Nanobody replacements against a bacterial nucleotidyltransferase domain-containing protein

Target, a bacterial nucleotidyltransferase domain-containing protein: MKAQLVETLLDAIPACRAIYRFGSWGTDMQRPDSDIDLAVLPLQPLDPVYRWELAQTLASQAGRDVDLVDLLRASTVLRMQVVAHGERLYCADETETEQFEDVVFSSYARLNEERREILADVRHRGNIYGR

Starting nanobody binder, numbered sequentially along the chain: QVQLQESGGGLVQAGGSLRLSCAASGYTVSDRANGWYRQAPGKEREFVAAIARSGETLYADSVKGRFTISRDNAKNTVYLQMNSLKPEDTAVYYCAAYDILRGGNIYWGQGTQVTVSS

Modelled complex:
Amino acid sequence: MKAQLVETLLDAIPACRAIYRFGSWGTDMQRPDSDIDLAVLPLQPLDPVYRWELAQTLASQAGRDVDLVDLLRASTVLRMQVVAHGERLYCADETETEQFEDVVFSSYARLNEERREILADVRHRGNIYGR
Amino acid sequence: QVQLQESGGGLVQAGGSLRLSCAASGYTVSDRANGWYRQAPGKEREFVAAIARSGETLYADSVKGRFTISRDNAKNTVYLQMNSLKPEDTAVYYCAAYDILRGGNIYWGQGTQVTVSS
Repeated sequence: MKAQLVETLLDAIPACRAIYRFGSWGTDMQRPDSDIDLAVLPLQPLDPVYRWELAQTLASQAGRDVDLVDLLRASTVLRMQVVAHGERLYCADETETEQFEDVVFSSYARLNEERREILADVRHRGNIYGR
Repeated sequence: QVQLQESGGGLVQAGGSLRLSCAASGYTVSDRANGWYRQAPGKEREFVAAIARSGETLYADSVKGRFTISRDNAKNTVYLQMNSLKPEDTAVYYCAAYDILRGGNIYWGQGTQVTVSS
């Protein structure tokens, strides 16, 4: 099943750079009704309607719901979930994909530092005004 | 060669209705996803509605419940029925067809103006 879904994605997405599985499907934690969570790294962002139709094509092949994520449009948090906790199913160039993943890790680290600063500022500002 | 020709635009009062048509040639409308986008002056083109090859539909939140996309395979035409129109719906409306072989490349029509007056 994984191989069939990968083949469909590669046919539909010219110059696809990487494909990931994430979530519980395809792991020991899979439930019988688990959705299939797939992410792609295309050369350029996919049109949202095209991605939506492609997800329906994959769901028909798999006999269950498919979420298809375009990593060029995804949030930093979702990119990190895919890259750090997902599984690479296809990779056109290992070095390029590793560089993409390095950018995701550093962007997530920066996001976490910004969130800590915001939360610290809220606590500090609340203390000042609550005095 | 894919060609799309929109028609049915015009001036309509708020609360009114209008039906846009998109005559397609160079492909069969049931063999591709088709959609409608719109662009108001000074704004980016935005998604309105789409119909998949399967017949499933997708709508932008701003038009859900008011607009209906459909197709007529015999006429090779895609429609956008627009009800309960608001001044905010004023835009040039573009028909779109999706290239099934090239990662979602989009063929566009020339657009049809819809103007909704208060």

All structures and outcomes here are computed predictions, plausible but not confirmed by measurement.

1. The first mutant carries A52S, Y98I and I100V. Binder A52 rests on target W52, Y98 lies against target V49 and Y50, and I100 grazes that tyrosine. With these replacements, predicted binding is sharply up on the starting design, and the mutant becomes the running best. S52 and I98 keep the old contacts. V100 packs against target Y50, E53 and L54 and hydrogen-bonds to Y50 through its backbone, while binder Y37 gains packing on target D47. Smaller CDR3 side chains may let the loop settle closer, though no replacement is isolated.

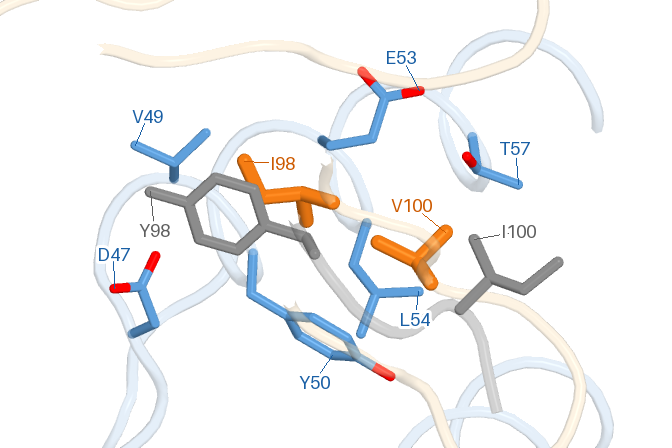
I100V and Y98I near target V49, Y50, E53 and L54, with old side chains gray, new ones orange and target residues blue. Here and below, any dashes link polar atoms that lie close in one sampled model; only those that persist from model to model count as bonds in the text.

2. Next come I51P, L58I and D99G. Binder L58 leans on target W52, which I51 only brushes, and D99 is at the edge of target Y50. Introducing them greatly lowers predicted affinity, so the running best stays. No reliable pose emerges, leaving no contacts to interpret. Proline may disrupt the strand leading into CDR2, and glycine may loosen CDR3.

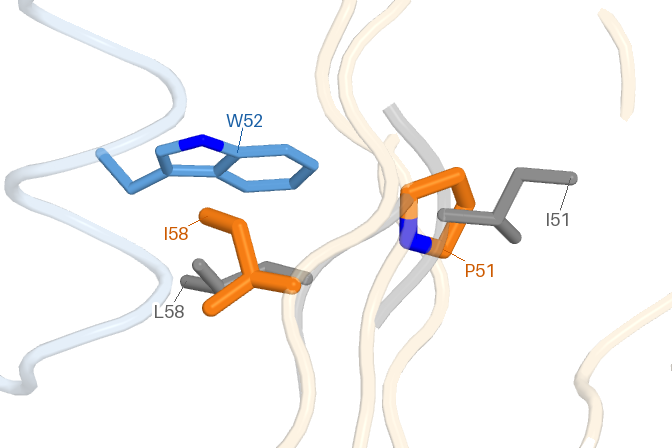
L58I and I51P beside target W52, overlaid on the earlier design's pose.

3. R53Y and L58I both alter CDR2. Binder R53 forms a salt bridge with target E53 and a hydrogen bond to target T57, while L58 contacts target W52. As for this pair, the binder is expected to hold the target more loosely, and neither is kept. Y53 packs against target E53 and Q56, and I58 stays on W52. New hydrogen bonds join the binder's A33 backbone to target E53 and binder E56 to target Q56, but they may not repay the lost charge pairing.

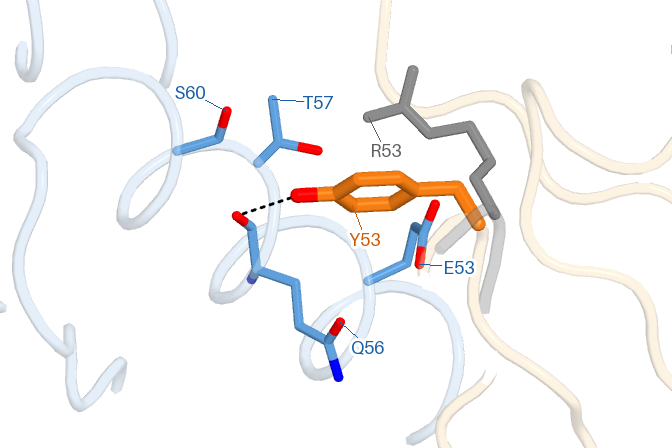
R53Y with target E53, Q56, T57 and S60.

4. S52K and N105R replace a serine lying on target W52 and an asparagine that skims target Y50. In this mutant, the modelled association is about as strong as in the running best, which stays. The pose, however, is different. Binder K52 packs on target V83 and A84 and forms a salt bridge with E101, near the like charge of R88. The binder's R105 backbone hydrogen-bonds to target Y108. The tie therefore says little about whether the original site accepts these residues.

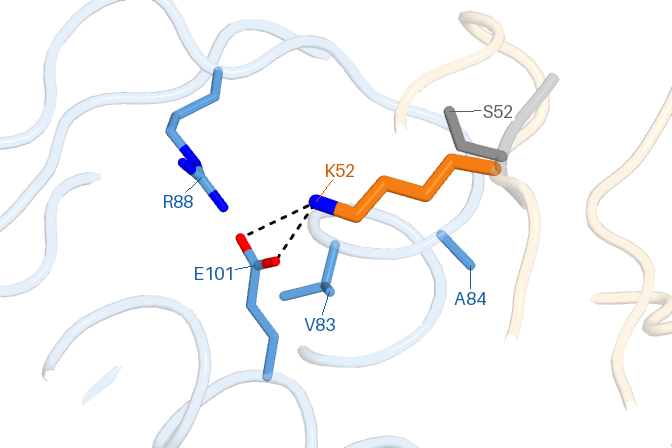
S52K near target V83, A84, R88 and E101, with the old binder overlaid on the new pose.

5. L58F and R102W put aromatic rings where leucine meets target W52 and arginine just reaches target D11. With both on the binder, computed binding is far down on the running best, and they are dropped. The mutant cannot be placed with confidence, so contacts offer no explanation. Crowding by either ring is possible.

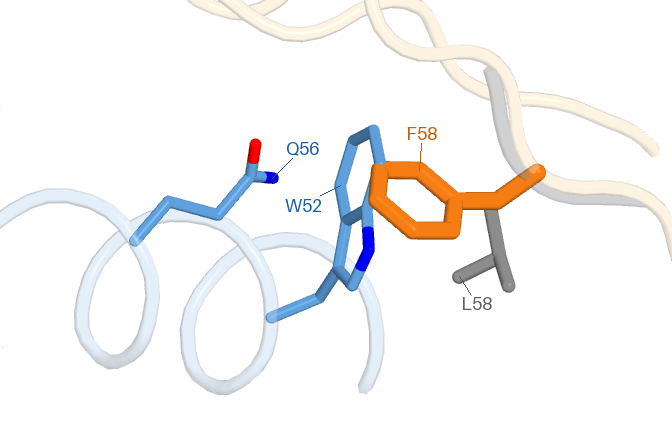
L58F near target W52 and Q56, overlaid on the earlier design's pose.

6. E56D and R102N shorten two binder side chains, the first resting on target W52 and the second grazing target D11. Introducing them raises predicted affinity, giving a new running best. D56 stays on W52, the backbones of binder N102 and G103 now hydrogen-bond to target D11, and V100 adds packing on target T57. The gain plausibly comes from a CDR3 tip better arranged to offer backbone amides to the aspartate.

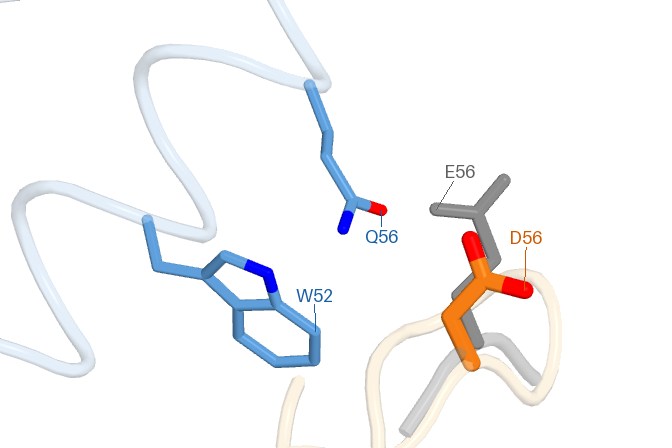
E56D beside target W52 and Q56.

7. This mutant combines L58K and V100I. Binder L58 sits on target W52, and V100 nestles among target Y50, E53, L54 and T57. The result is a binder predicted to grip more loosely, and it is set aside. Both packing patterns survive, but K58 brings a positive charge near target R51. The two hydrogen bonds to target D11 give way to one between its backbone and that of binder G103. Repulsion, a loop nudged by the larger isoleucine, or both could be responsible.

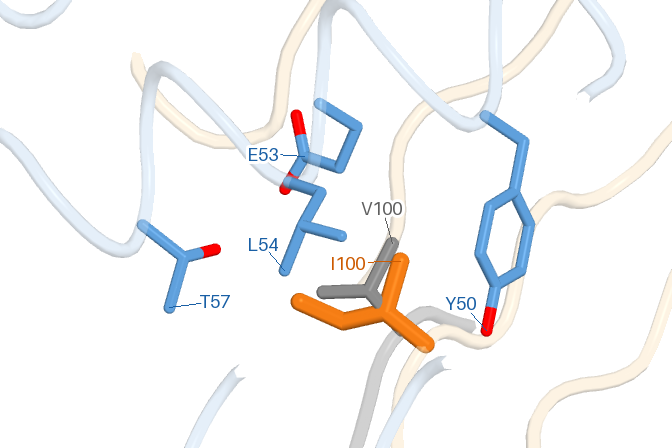
V100I among target Y50, E53, L54 and T57.

8. A33F, S52G and L58I arrive together. Binder A33 in CDR1 touches target E53, S52 and L58 lie against target W52, and S52 also hydrogen-bonds to target Q56. In this mutant, the predicted interaction is much weaker than in the running best, which stands. No dependable pose is found. Phenylalanine may overfill the alanine's space, and glycine lacks the serine hydroxyl, but both explanations are conjecture.

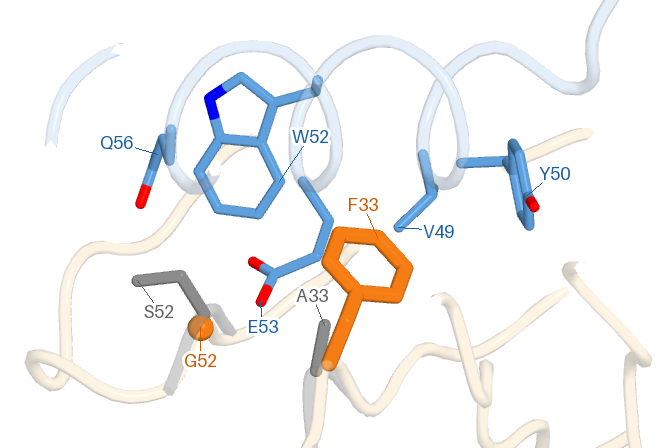
A33F and S52G near target W52, E53 and Q56, overlaid on the earlier design's pose.

9. L58W and D99L change the leucine on target W52 and the aspartate at the fringe of target Y50. With these on the binder, modelled binding is steeply down, and neither carries forward. The placement is too uncertain to read. As with phenylalanine, a large ring at binder position 58 may not fit, although each ring comes with another replacement.

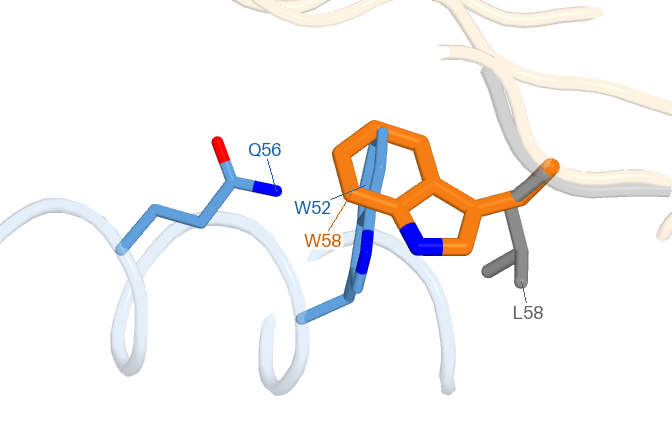
L58W near target W52 and Q56, overlaid on the earlier design's pose.

10. G104K and I106L lie late in CDR3. Binder G104 lightly touches target D11 and Y50, while I106 packs against target D47 and Y50. Introducing the pair lowers expected affinity by a wide margin, and the running best holds. K104 finds no stable partner, and L106 retains only D47. Binder R53 gains packing on target E53, but N102 and G103 lose their hydrogen bonds to target D11. Glycine may permit a turn that those bonds need.

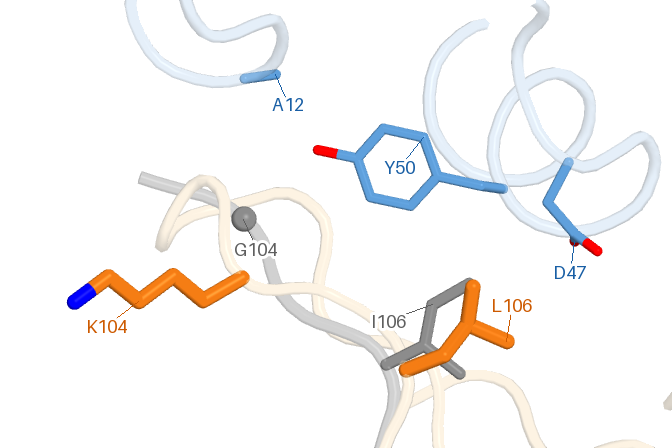
I106L and G104K with target A12, D47 and Y50.

11. R53K and G104Q replace the arginine paired with target E53 and the glycine skirting target D11 and Y50. This binder is modelled to attach more loosely than the running best and is not retained. K53 contacts E53 without a salt bridge. Q104 packs on target Y50, and the backbones of binder V100, G103 and Q104 hydrogen-bond to it, but binder I106 leaves it and both bonds to target D11 disappear. The new bonds apparently cannot offset what is lost at the two acidic residues.

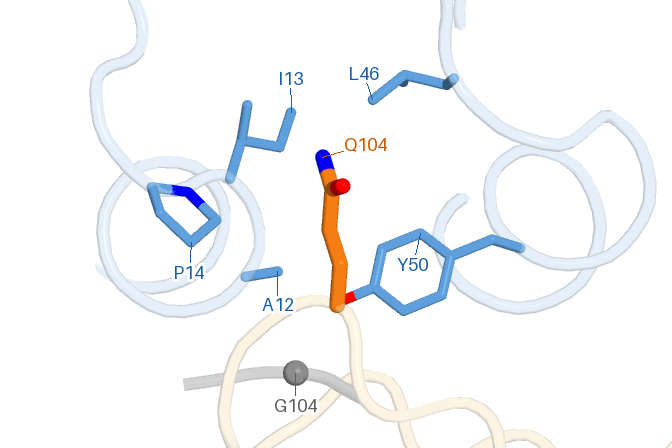
G104Q near target A12, P14, L46 and Y50.

12. D99R and N105S affect two CDR3 residues that make only glancing contact with target Y50. In this mutant, the computed association is stronger, and it becomes the running best. Both new residues remain peripheral, while binder L101 gains packing on target T57. Direct contacts do not explain the gain. A shift in the loop could, as could a more positive binder facing the target's acidic D11, D47 and E53.

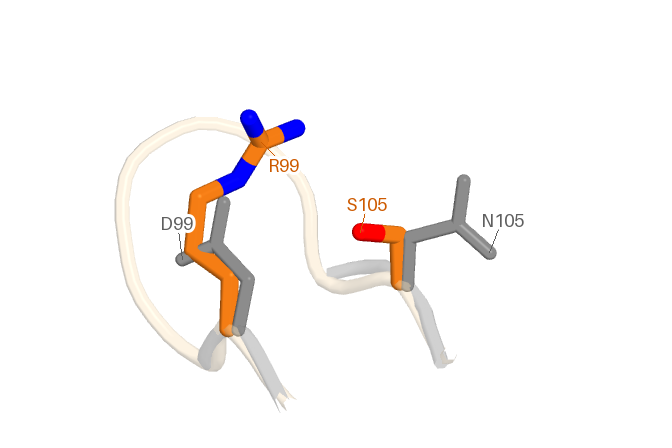
D99R and N105S, with no target residue close enough to draw.

13. S54N accompanies I98Y, a return to the starting tyrosine. Binder S54 brushes target Q56, and I98 rests on target V49 and Y50. With these replacements, predicted binding is far down, and the running best is unchanged. N54 packs on Q56, Y98 keeps both partners, and the binder's A33 backbone hydrogen-bonds to target E53. However, binder Y37 loses its packing on target D47 and V49. This mirrors the first mutant and suggests that tyrosine at 98 keeps the framework from seating closely.

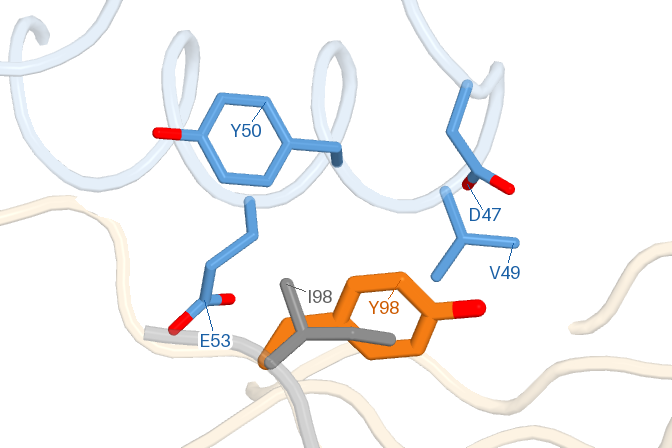
I98Y with target D47, V49, Y50 and E53.

14. The replacements are T57L, V100W and G104Y. Binder T57 skims target W52, V100 contacts target Y50, E53, L54 and T57, and G104 grazes target D11, A12 and Y50. Introducing all three sharply lowers modelled affinity, and none is kept. There is no trustworthy pose. Tryptophan may be too large for the valine's site, and losing glycine may again disturb the turn.

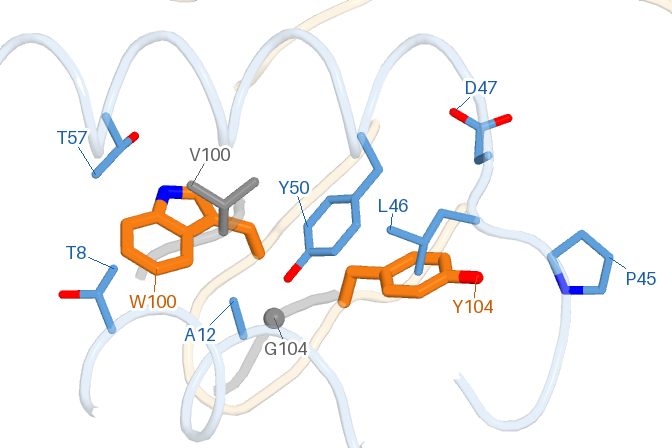
V100W and G104Y with target T8, A12, D47, Y50 and T57.

15. S54N returns, now with D56E. Binder S54 is marginally in contact with target Q56, and D56 lies on target W52. For this pair, the binder is predicted to hold about as tightly as the running best, which stays. Contacts are unchanged. Both positions seem tolerant, which points to I98Y as the likelier cause in mutant 13 and to R102N in mutant 6.

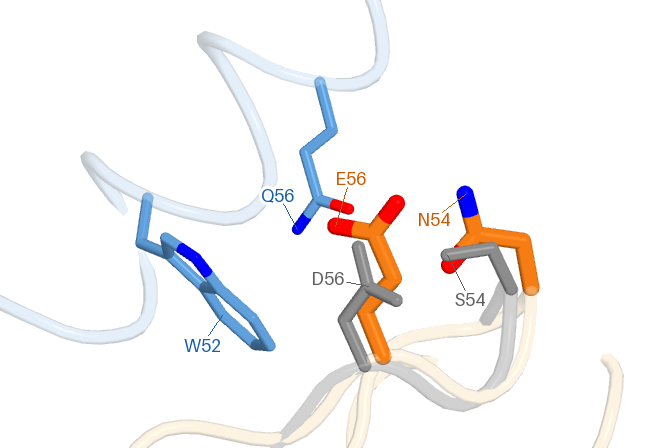
D56E and S54N beside target W52 and Q56.

16. I51L and D56L place leucines where binder I51 grazes target W52 and D56 packs against it. In this mutant, the expected interaction is about as strong as in the running best, and it is not adopted. L51 remains marginal, while L56 touches target Q56 as well as W52. A negative charge at binder position 56 thus appears dispensable.

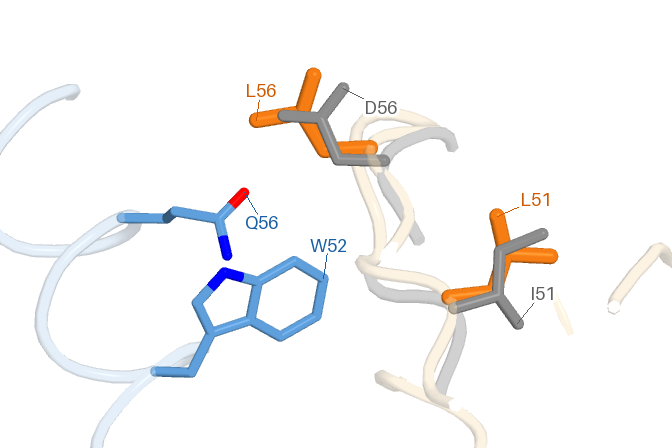
D56L and I51L beside target W52 and Q56.

17. L58K is paired with R99D. Binder L58 rests on target W52, and R99 only just meets target Y50. With both on the binder, computed binding is down, and the running best remains. K58 keeps the W52 contact but again approaches target R51. D99 stays peripheral, and binder L101 loses target T57, reversing the gain in mutant 12. Charge repulsion and an indirect effect on CDR3 probably both contribute.

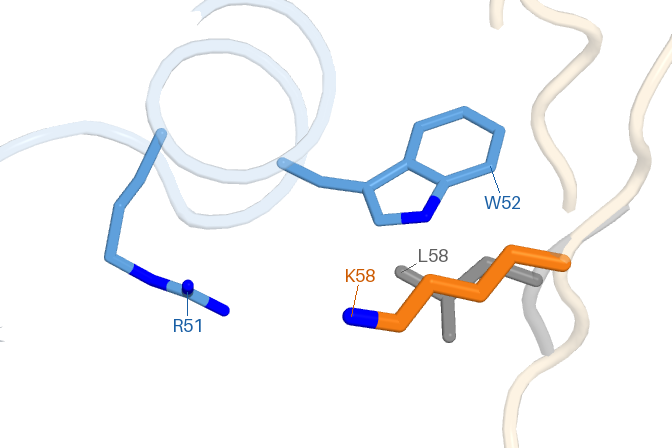
L58K next to target R51 and W52.

18. I98L and V100I are conservative CDR3 replacements. Binder I98 contacts target V49 and Y50, and V100 contacts target Y50, E53, L54 and T57. Introducing them lowers predicted affinity, so neither is kept. The partners are identical and do not explain the drop. Side-chain branching and volume may matter to the fit.

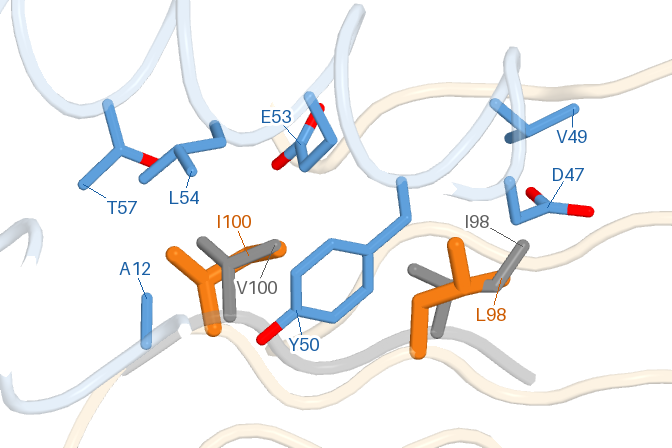
V100I and I98L among target V49, Y50, E53, L54 and T57.

The best design overall is mutant 12, which carries A52S, E56D, Y98I, D99R, I100V, R102N and N105S. It is predicted to bind far better than the start, and its interface is modelled with confidence.

Final sequence: QVQLQESGGGLVQAGGSLRLSCAASGYTVSDRANGWYRQAPGKEREFVAAISRSGDTLYADSVKGRFTISRDNAKNTVYLQMNSLKPEDTAVYYCAAIRVLNGGSIYWGQGTQVTVSS

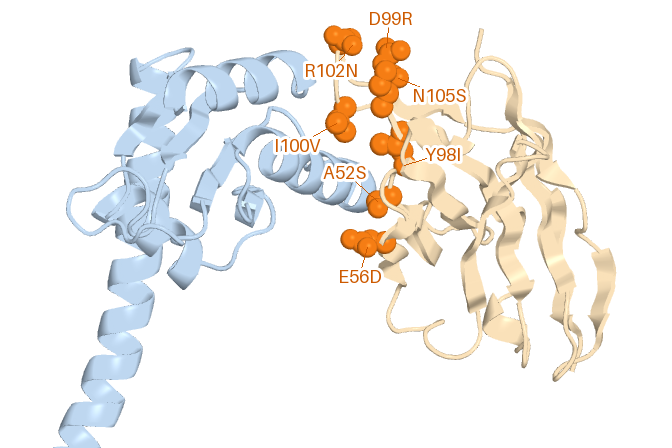
The whole final complex, with the target pale blue, the binder pale orange and side chains that differ from the start as orange spheres.

The predictions favor compact hydrophobic side chains against the target's helical face from V49 to T57. Binder I98 covers target V49 and Y50, V100 fits among Y50, E53, L54 and T57, L101 adds to T57, and I106 meets D47 and Y50. The binder's framework helps, with Y37 and F47 on target V49 and a hydrogen bond from Y37 to target D47. Binder A50, S52, D56 and L58 surround target W52, and the small A33 sits against target E53.

The favored polar contacts are a salt bridge from binder R53 to target E53, a hydrogen bond from binder S52 to target Q56, and backbone hydrogen bonds from binder N102 and G103 to target D11, probably supported by glycine at 104. Arginine appears preferable to aspartate at binder position 99, while 54 and 56 accept some variety.

Because the replacements come in groups, what to avoid is inferred: extra bulk at binder positions 33, 98 and 100, any loss of R53 or G104, and swapping L58 for isoleucine, an aromatic residue or a lysine that faces target R51.